User: The target is a STAS/SEC14 domain-containing protein from an Ignavibacteriales bacterium.

Target sequence: MTKEIKVSESGKYIIVRVNEDMTRALAESLGLEVMHLGNRKDINKYLYDLRNSRNKESINANYIFANQDLKRLEPNLSNTIAMLTSPNDKSHDFIETVLRNAGYNVRLFVVEEEAIAWLEEASNIL

Starting binder: DYLENFFRDFLQVVRQQIRRVVAEAARRAAGKSDEEREREVRRAAREVKQELREQFEAGEELVPNPPEARRLLIELLEQ

The predicted pose of the binder on its target:
């Protein structure tokens, strides 16, 4: 079981690299750990590198995660979250939709540079 | 009342996902003939509904499942 959580070299965002399939339990534990690091470092931008991680959970489980599990953690809605996935991996599409519907600023990307550029925008007015 | 609100909201998110996939398929096919675009959109809709149905059935124990609410979701995914 491999995962890595660290501050980026620029210091502007946290990198969460996951090399195992995503489950509801893993997503909750990562969320808690990542939130603690973001609070300690005063960082509200996150890159979830999911290129080696498929979402194997049902739509039921993903819905419950977003609307019950994650809410219990009381995350900051102003956090900006980029999810970096493999081009042919559609398994994270539903959780993006559910999270956006729940009010979170999250987007899927297949190009790492585009994800980083989005996280590092000088203005997030739009 | 709680179960009705929970399932109604869940159903709406499922509809939203279908609309997203359909819209993306239409955009990818924008340079094609109307007939080709229609075929691509129909194929994308069938594929996402099949996938969402399989996932719903796999996770049914986790979601409150009043009989009429389940019927509406299955109808949506079989259209």
């Amino acid at each position: 079981m491999t995962k890595e959580i660290k501050v980026s070299e620029s210091g502007k965002y946290i990198i969460v690299r996951v090399n195992e399939d995503m489950t509801r339990a893993l997503a909750e534990s990562l969320g808690l750990e990542v939130m603690h690091l973001g609070n300690r470092k005063d960082i509200n931008k996150y890159l979830y590198d999911l290129r080696n991680s498929r979402n194997k959970e049902s739509i039921n489980a993903n819905y419950i995660f977003a609307n019950q599990d994650l809410k219990r953690l009381e995350p900051n809605l102003s956090n900006t979250i980029a999810m970096l996935t493999s081009p042919n991996d559609k398994s994270h599409d539903f959780i993006e939709t559910v999270l956006r519907n729940a009010g979170y600023n999250v987007r899927l990307f297949v190009v790492e540079e585009e994800a980083i550029a989005w996280l590092e925008e000088a203005s997030n007015i739009l | 009342d709680y179960l009705e609100n929970f399932f109604r909201d869940f159903l709406q998110v499922v509809r939203q996902q279908i609309r997203r996939v359909v819209a993306e398929a239409a955009r990818r096919a924008a340079g094609k003939s109307d007939e080709e675009r229609e075929r691509e959109v129909r194929r994308a809709a069938r594929e996402v509904k099949q996938e969402l149905r399989e996932q719903f059935e796999a996770g049914e124990e986790l979601v409150p499942n009043p009989p009429e609410a389940r019927r509406l979701l299955i109808e949506l995914l079989e259209q």

All structures and binding outcomes here are computational estimates, with nothing measured. What does F56Q do in the first round?

Expert: F56, on the binder's second helix, rests against target I59. With glutamine, the design ranks far below the starting binder, which remains the reference. The model finds no reliable pose, plausibly because a polar amide is a poor partner for isoleucine.

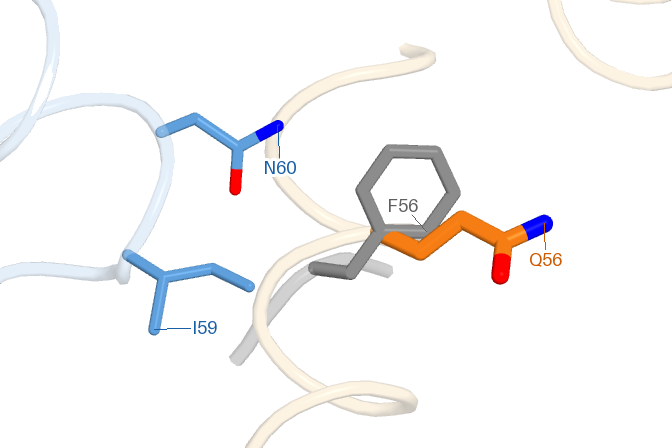
F56Q is overlaid on the earlier pose, with the old side chain gray, the new one orange, and target I59 and N60 blue. Dashes in these pictures mark polar contacts in a single prediction; the text goes by what most predictions agree on, which may be fewer bonds.

User: What about F56I?

Expert: This replaces the ring against target I59 with a branched hydrocarbon. Predicted affinity decreases sharply, and the binder has no dependable placement. Hydrophobicity alone seems insufficient here.

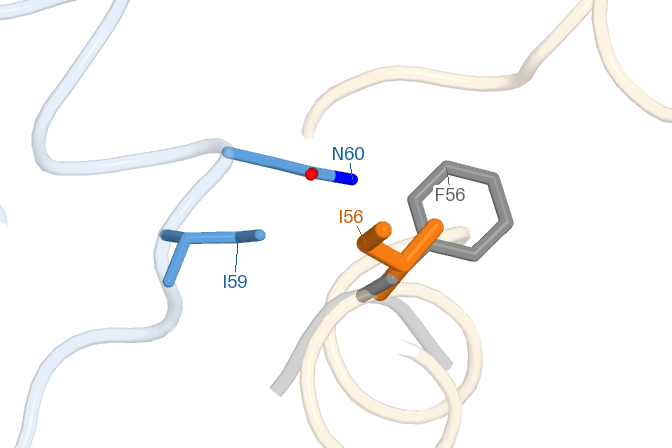
F56I is shown beside target I59 and N60.

User: How does F10H fare?

Expert: F10, on the binder's first helix, lies against target I59, N60 and Y63. The variant is predicted to bind far worse, with no convincing complex. Histidine is probably too small and polar for this patch.

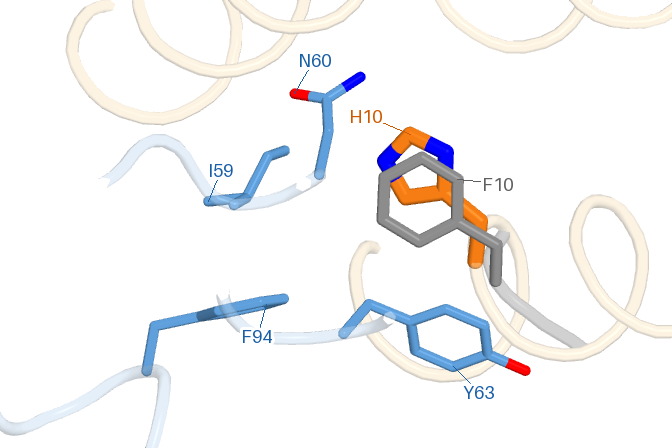
F10H is overlaid on the earlier pose near target I59, N60, Y63 and F94.

User: And L52M?

Expert: L52, on the binder's second helix, touches target I59. The substitution ranks higher and becomes the reference. M52 reaches both I59 and F94 of the target, perhaps thanks to its longer, flexible chain. Elsewhere, binder F6 gains a backbone hydrogen bond to target Y63, and binder R20 settles against target D93.

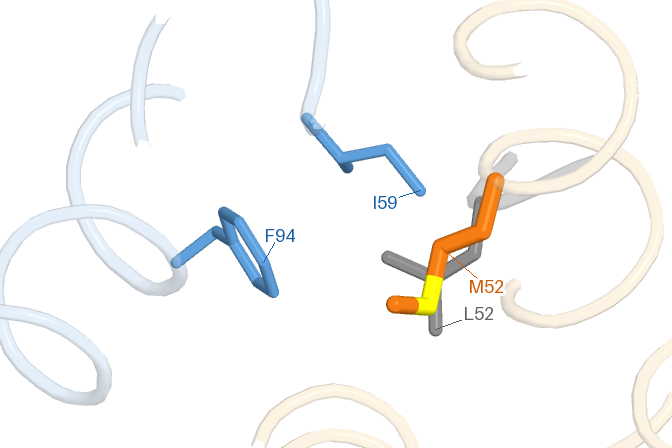
L52M is shown with target I59 and F94.

User: What happens with L62Y?

Expert: L62, at the end of the binder's second helix, sits against target A61. The design ranks far lower. Tyrosine makes no lasting contact, and hydrogen bonds from binder F6 and Q55 to the target disappear. The bulky ring may not fit where leucine does.

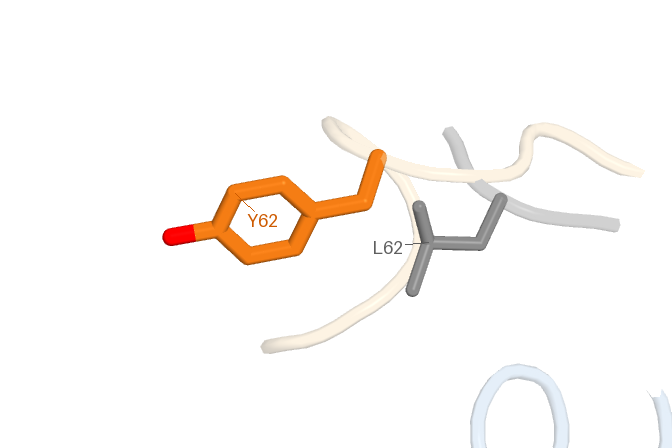
L62Y is shown with the old binder overlaid on the new pose and no target residue close enough to draw.

User: What does E24Q do?

Expert: Binder E24 lies near target D93, and both are negatively charged. Predicted affinity is essentially unchanged, so the reference keeps E24. Glutamine only grazes D93, and removing the charge brings no clear gain, suggesting that the repulsion costs little.

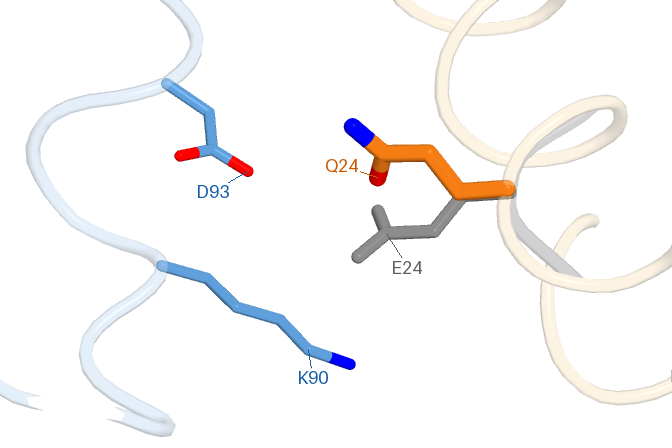
E24Q is shown near target K90 and D93.

User: And E24L?

Expert: This also removes the charge beside target D93. By the model, the variant is much less likely to bind, and its pose is uncertain. Since glutamine is tolerated, the trouble is probably a hydrophobic side chain in polar surroundings.

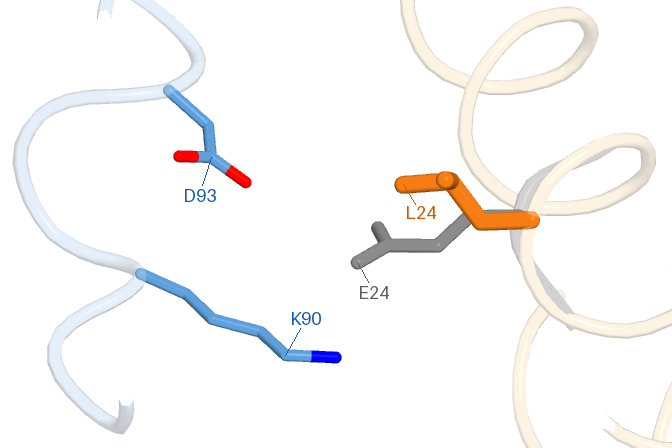
E24L is overlaid on the earlier pose near target K90 and D93.

User: How about R28M?

Expert: Binder R28 has no consistent contact with the target. The design ranks about level, and the substitution is not carried forward. Methionine finds no partner either. Binder F10 loses its contact with target N60, and binder Q16 its hydrogen bond to target N101, apparently at little cost.

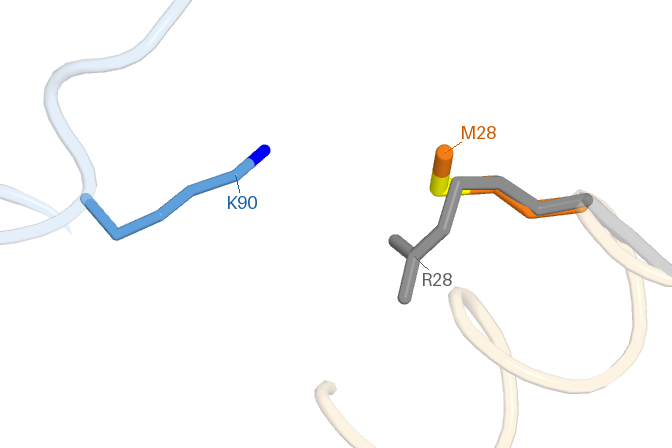
R28M is shown with target K90.

User: What does F10H do now that M52 is present?

Expert: Binder F10 still covers target I59, N60 and Y63. Predicted affinity again decreases steeply, and no trustworthy pose emerges. M52 evidently cannot make up for losing the phenyl ring.

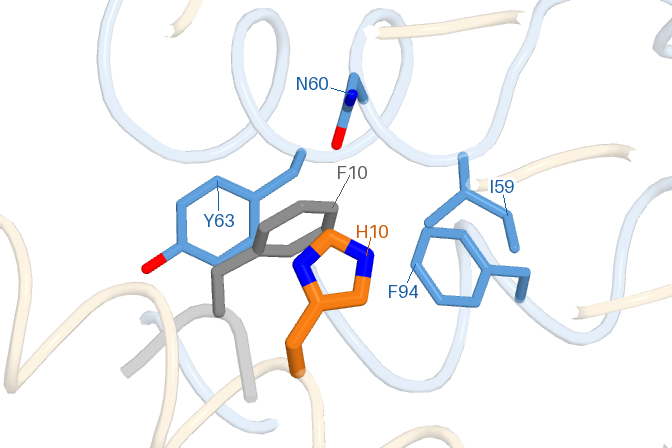
F10H is shown among target I59, N60, Y63 and F94.

User: What about F56L?

Expert: In the reference, binder F56 touches target I59, and its backbone hydrogen bonds to target N60. Leucine ranks far lower. It only brushes N60, and although binder V14 gains contact with target F94, binder F6 and G59 lose hydrogen bonds and L62 leaves target A61. The ring may help seat this whole end of the helix.

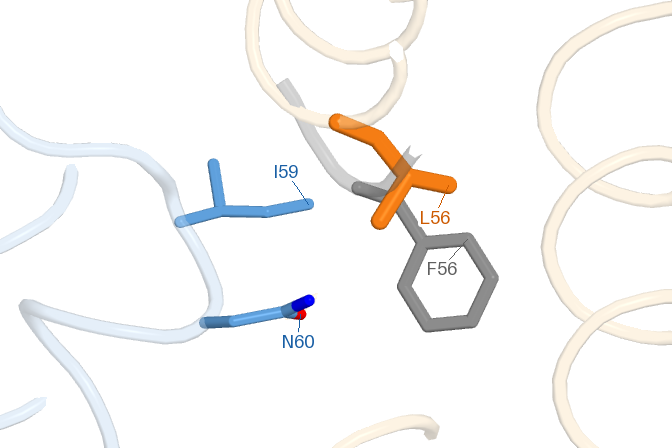
F56L is shown beside target I59 and N60.

User: And F10R?

Expert: Arginine replaces the ring lying on target I59, N60 and Y63. The design is predicted to bind much worse and cannot be placed reliably. Burying a charge in this largely nonpolar patch is probably costly.

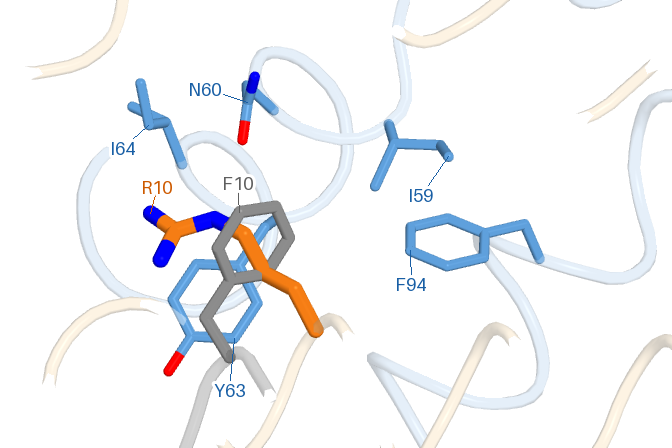
F10R is shown with target I59, N60, Y63, I64 and F94.

User: How does F10Q compare with the reference?

Expert: The same ring on target I59, N60 and Y63 gives way to a neutral amide. It ranks far lower, again without a credible pose. Avoiding charge seems insufficient when the broad nonpolar face is gone.

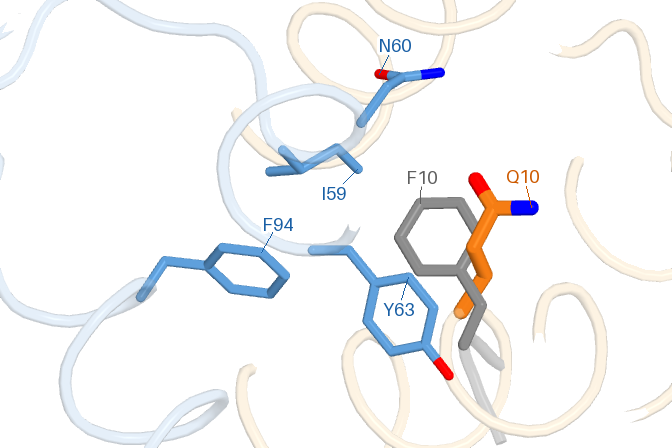
F10Q is overlaid on the earlier pose near target I59, N60, Y63 and F94.

User: What does F56Y do?

Expert: It adds a hydroxyl to the residue contacting target I59 and N60. Predicted affinity decreases, though less than with the other substitutions here. Y56 keeps the I59 contact but loses the backbone hydrogen bond to N60, and binder F6 loses its bond to target Y63. The ring likely preserves packing while the hydroxyl disturbs the fit.

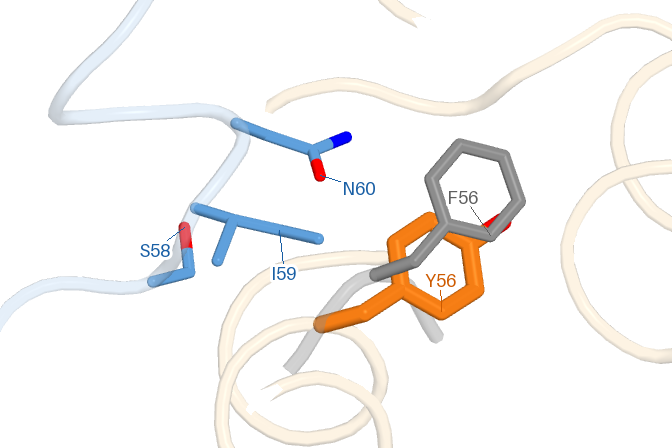
F56Y is shown with target S58, I59 and N60.

User: And L62A?

Expert: This shortens the side chain that meets target A61. The model makes it much less likely to bind. Alanine has no stable contact, and the first helix's contacts shift: binder F6, F10 and V14 gain packing, but F6 loses its hydrogen bond and R20 its packing and backbone bond with target D93. With tyrosine also disfavored, leucine's size and shape seem to matter.

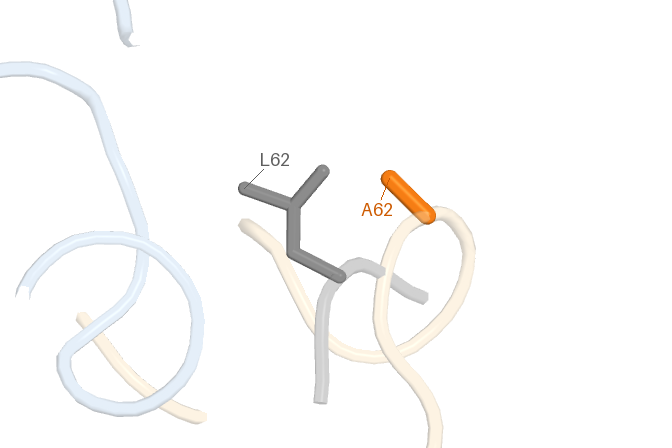
L62A is shown with the old binder overlaid on the new pose and no target residue within drawing range.

User: What happens with Q55R?

Expert: Binder Q55 lies against target S58 and I59 and hydrogen bonds to the I59 backbone. Arginine ranks far lower, leaving the pose unresolved. Its longer, charged side chain probably cannot reproduce the amide's close fit.

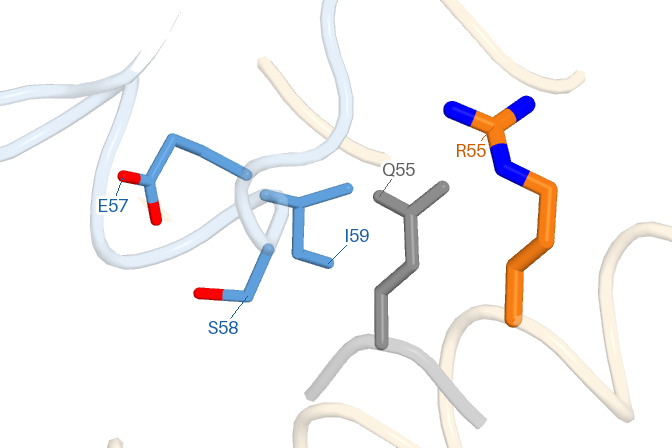
Q55R is shown near target E57, S58 and I59.

User: How about F10Y?

Expert: This adds a hydroxyl to the ring on target I59, N60 and Y63. The variant is predicted to bind far worse, and no reliable complex forms in the model. The site may lack room or a hydrogen-bond partner for the extra oxygen.

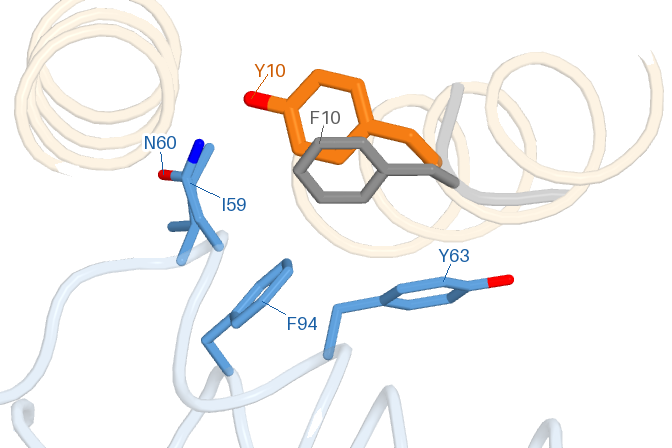
F10Y is overlaid on the earlier pose near target I59, N60, Y63 and F94.

User: What does Q16L do?

Expert: Q16, on the binder's first helix, hydrogen bonds to target N101 in the reference. Predicted affinity increases, making Q16L/L52M the reference. Leucine now leans on N101, binder D9 gains packing and a hydrogen bond with target Y63, and binder F6 reaches target I64. These gains seem to outweigh F6 losing its bond to Y63 and M52 losing target F94.

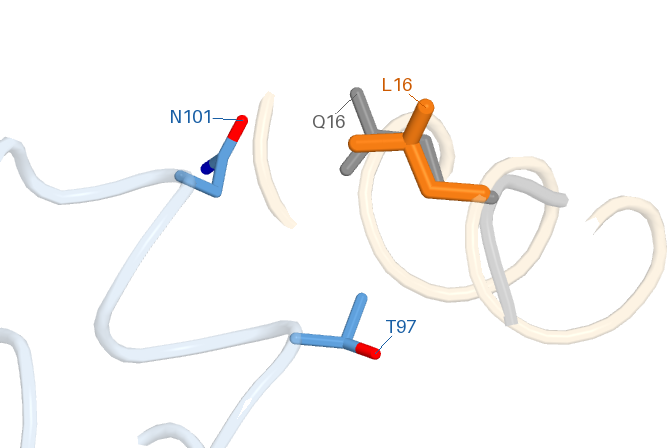
Q16L is shown beside target T97 and N101.

User: What about reverting with M52L?

Expert: Binder M52 now rests only on target I59. The reversion ranks lower, so methionine stays. Leucine just skims target I59 and F94, although binder Q17 gains contact with target D93. Methionine's advantage thus persists without steady F94 contact, perhaps because it adapts better to this surface.

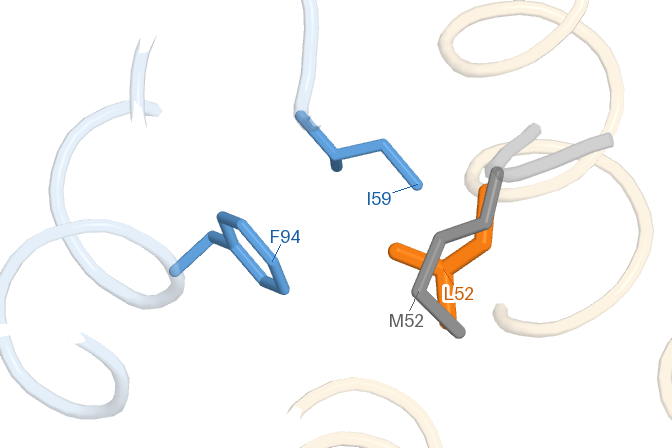
M52L is shown with target I59 and F94.

User: And Q55E?

Expert: Binder Q55 still touches target S58 and I59 and bonds to the I59 backbone. Glutamate is predicted to bind worse and is not kept. Those local contacts survive, so they do not explain the result. Elsewhere, binder E60 gains a salt bridge to target R24 and a backbone bond to target N60, but binder Y2, F6 and G59 lose contacts and binder R28 approaches the like-charged target K90. The added charge may shift the whole pose.

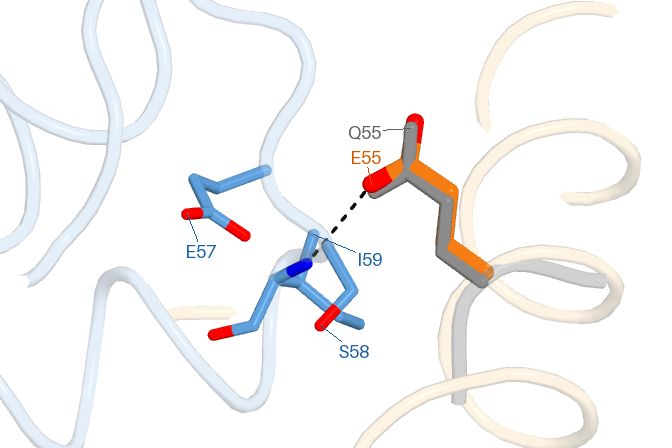
Q55E is shown near target E57, S58 and I59.

User: Which design ranks highest overall?

Expert: Q16L/L52M does, ranking far above the start with a confidently predicted interface.

Its sequence: DYLENFFRDFLQVVRLQIRRVVAEAARRAAGKSDEEREREVRRAAREVKQEMREQFEAGEELVPNPPEARRLLIELLEQ

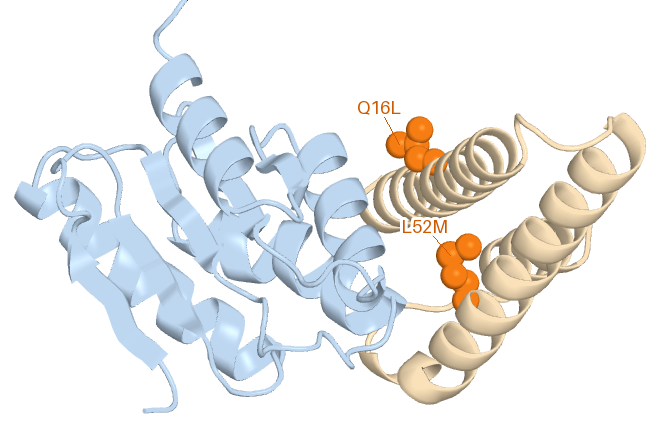
The final complex is shown with the target pale blue, the binder pale orange, and binder L16 and M52 as orange spheres.

User: What does this target want from a binder?

Expert: The predictions favor closely fitted nonpolar packing around target I59, N60 and Y63. On the binder, that means phenylalanine at 10 and 56, methionine at 52, and neutral glutamine at 55 bonding to the target backbone. Leucine is favored at 62, against target A61, and at 16, against target N101.

Binder V13, Q17 and R20 engage the target helix spanning D93 to N101 through packing, hydrogen bonds and salt bridges, though no round tests them. Binder position 24 accepts glutamate or glutamine, and 28 tolerates methionine.

The predictions disfavor replacing either of those phenylalanines, even with tyrosine, putting either charge at 55, making 62 much larger or smaller, or placing leucine at 24 beside target D93.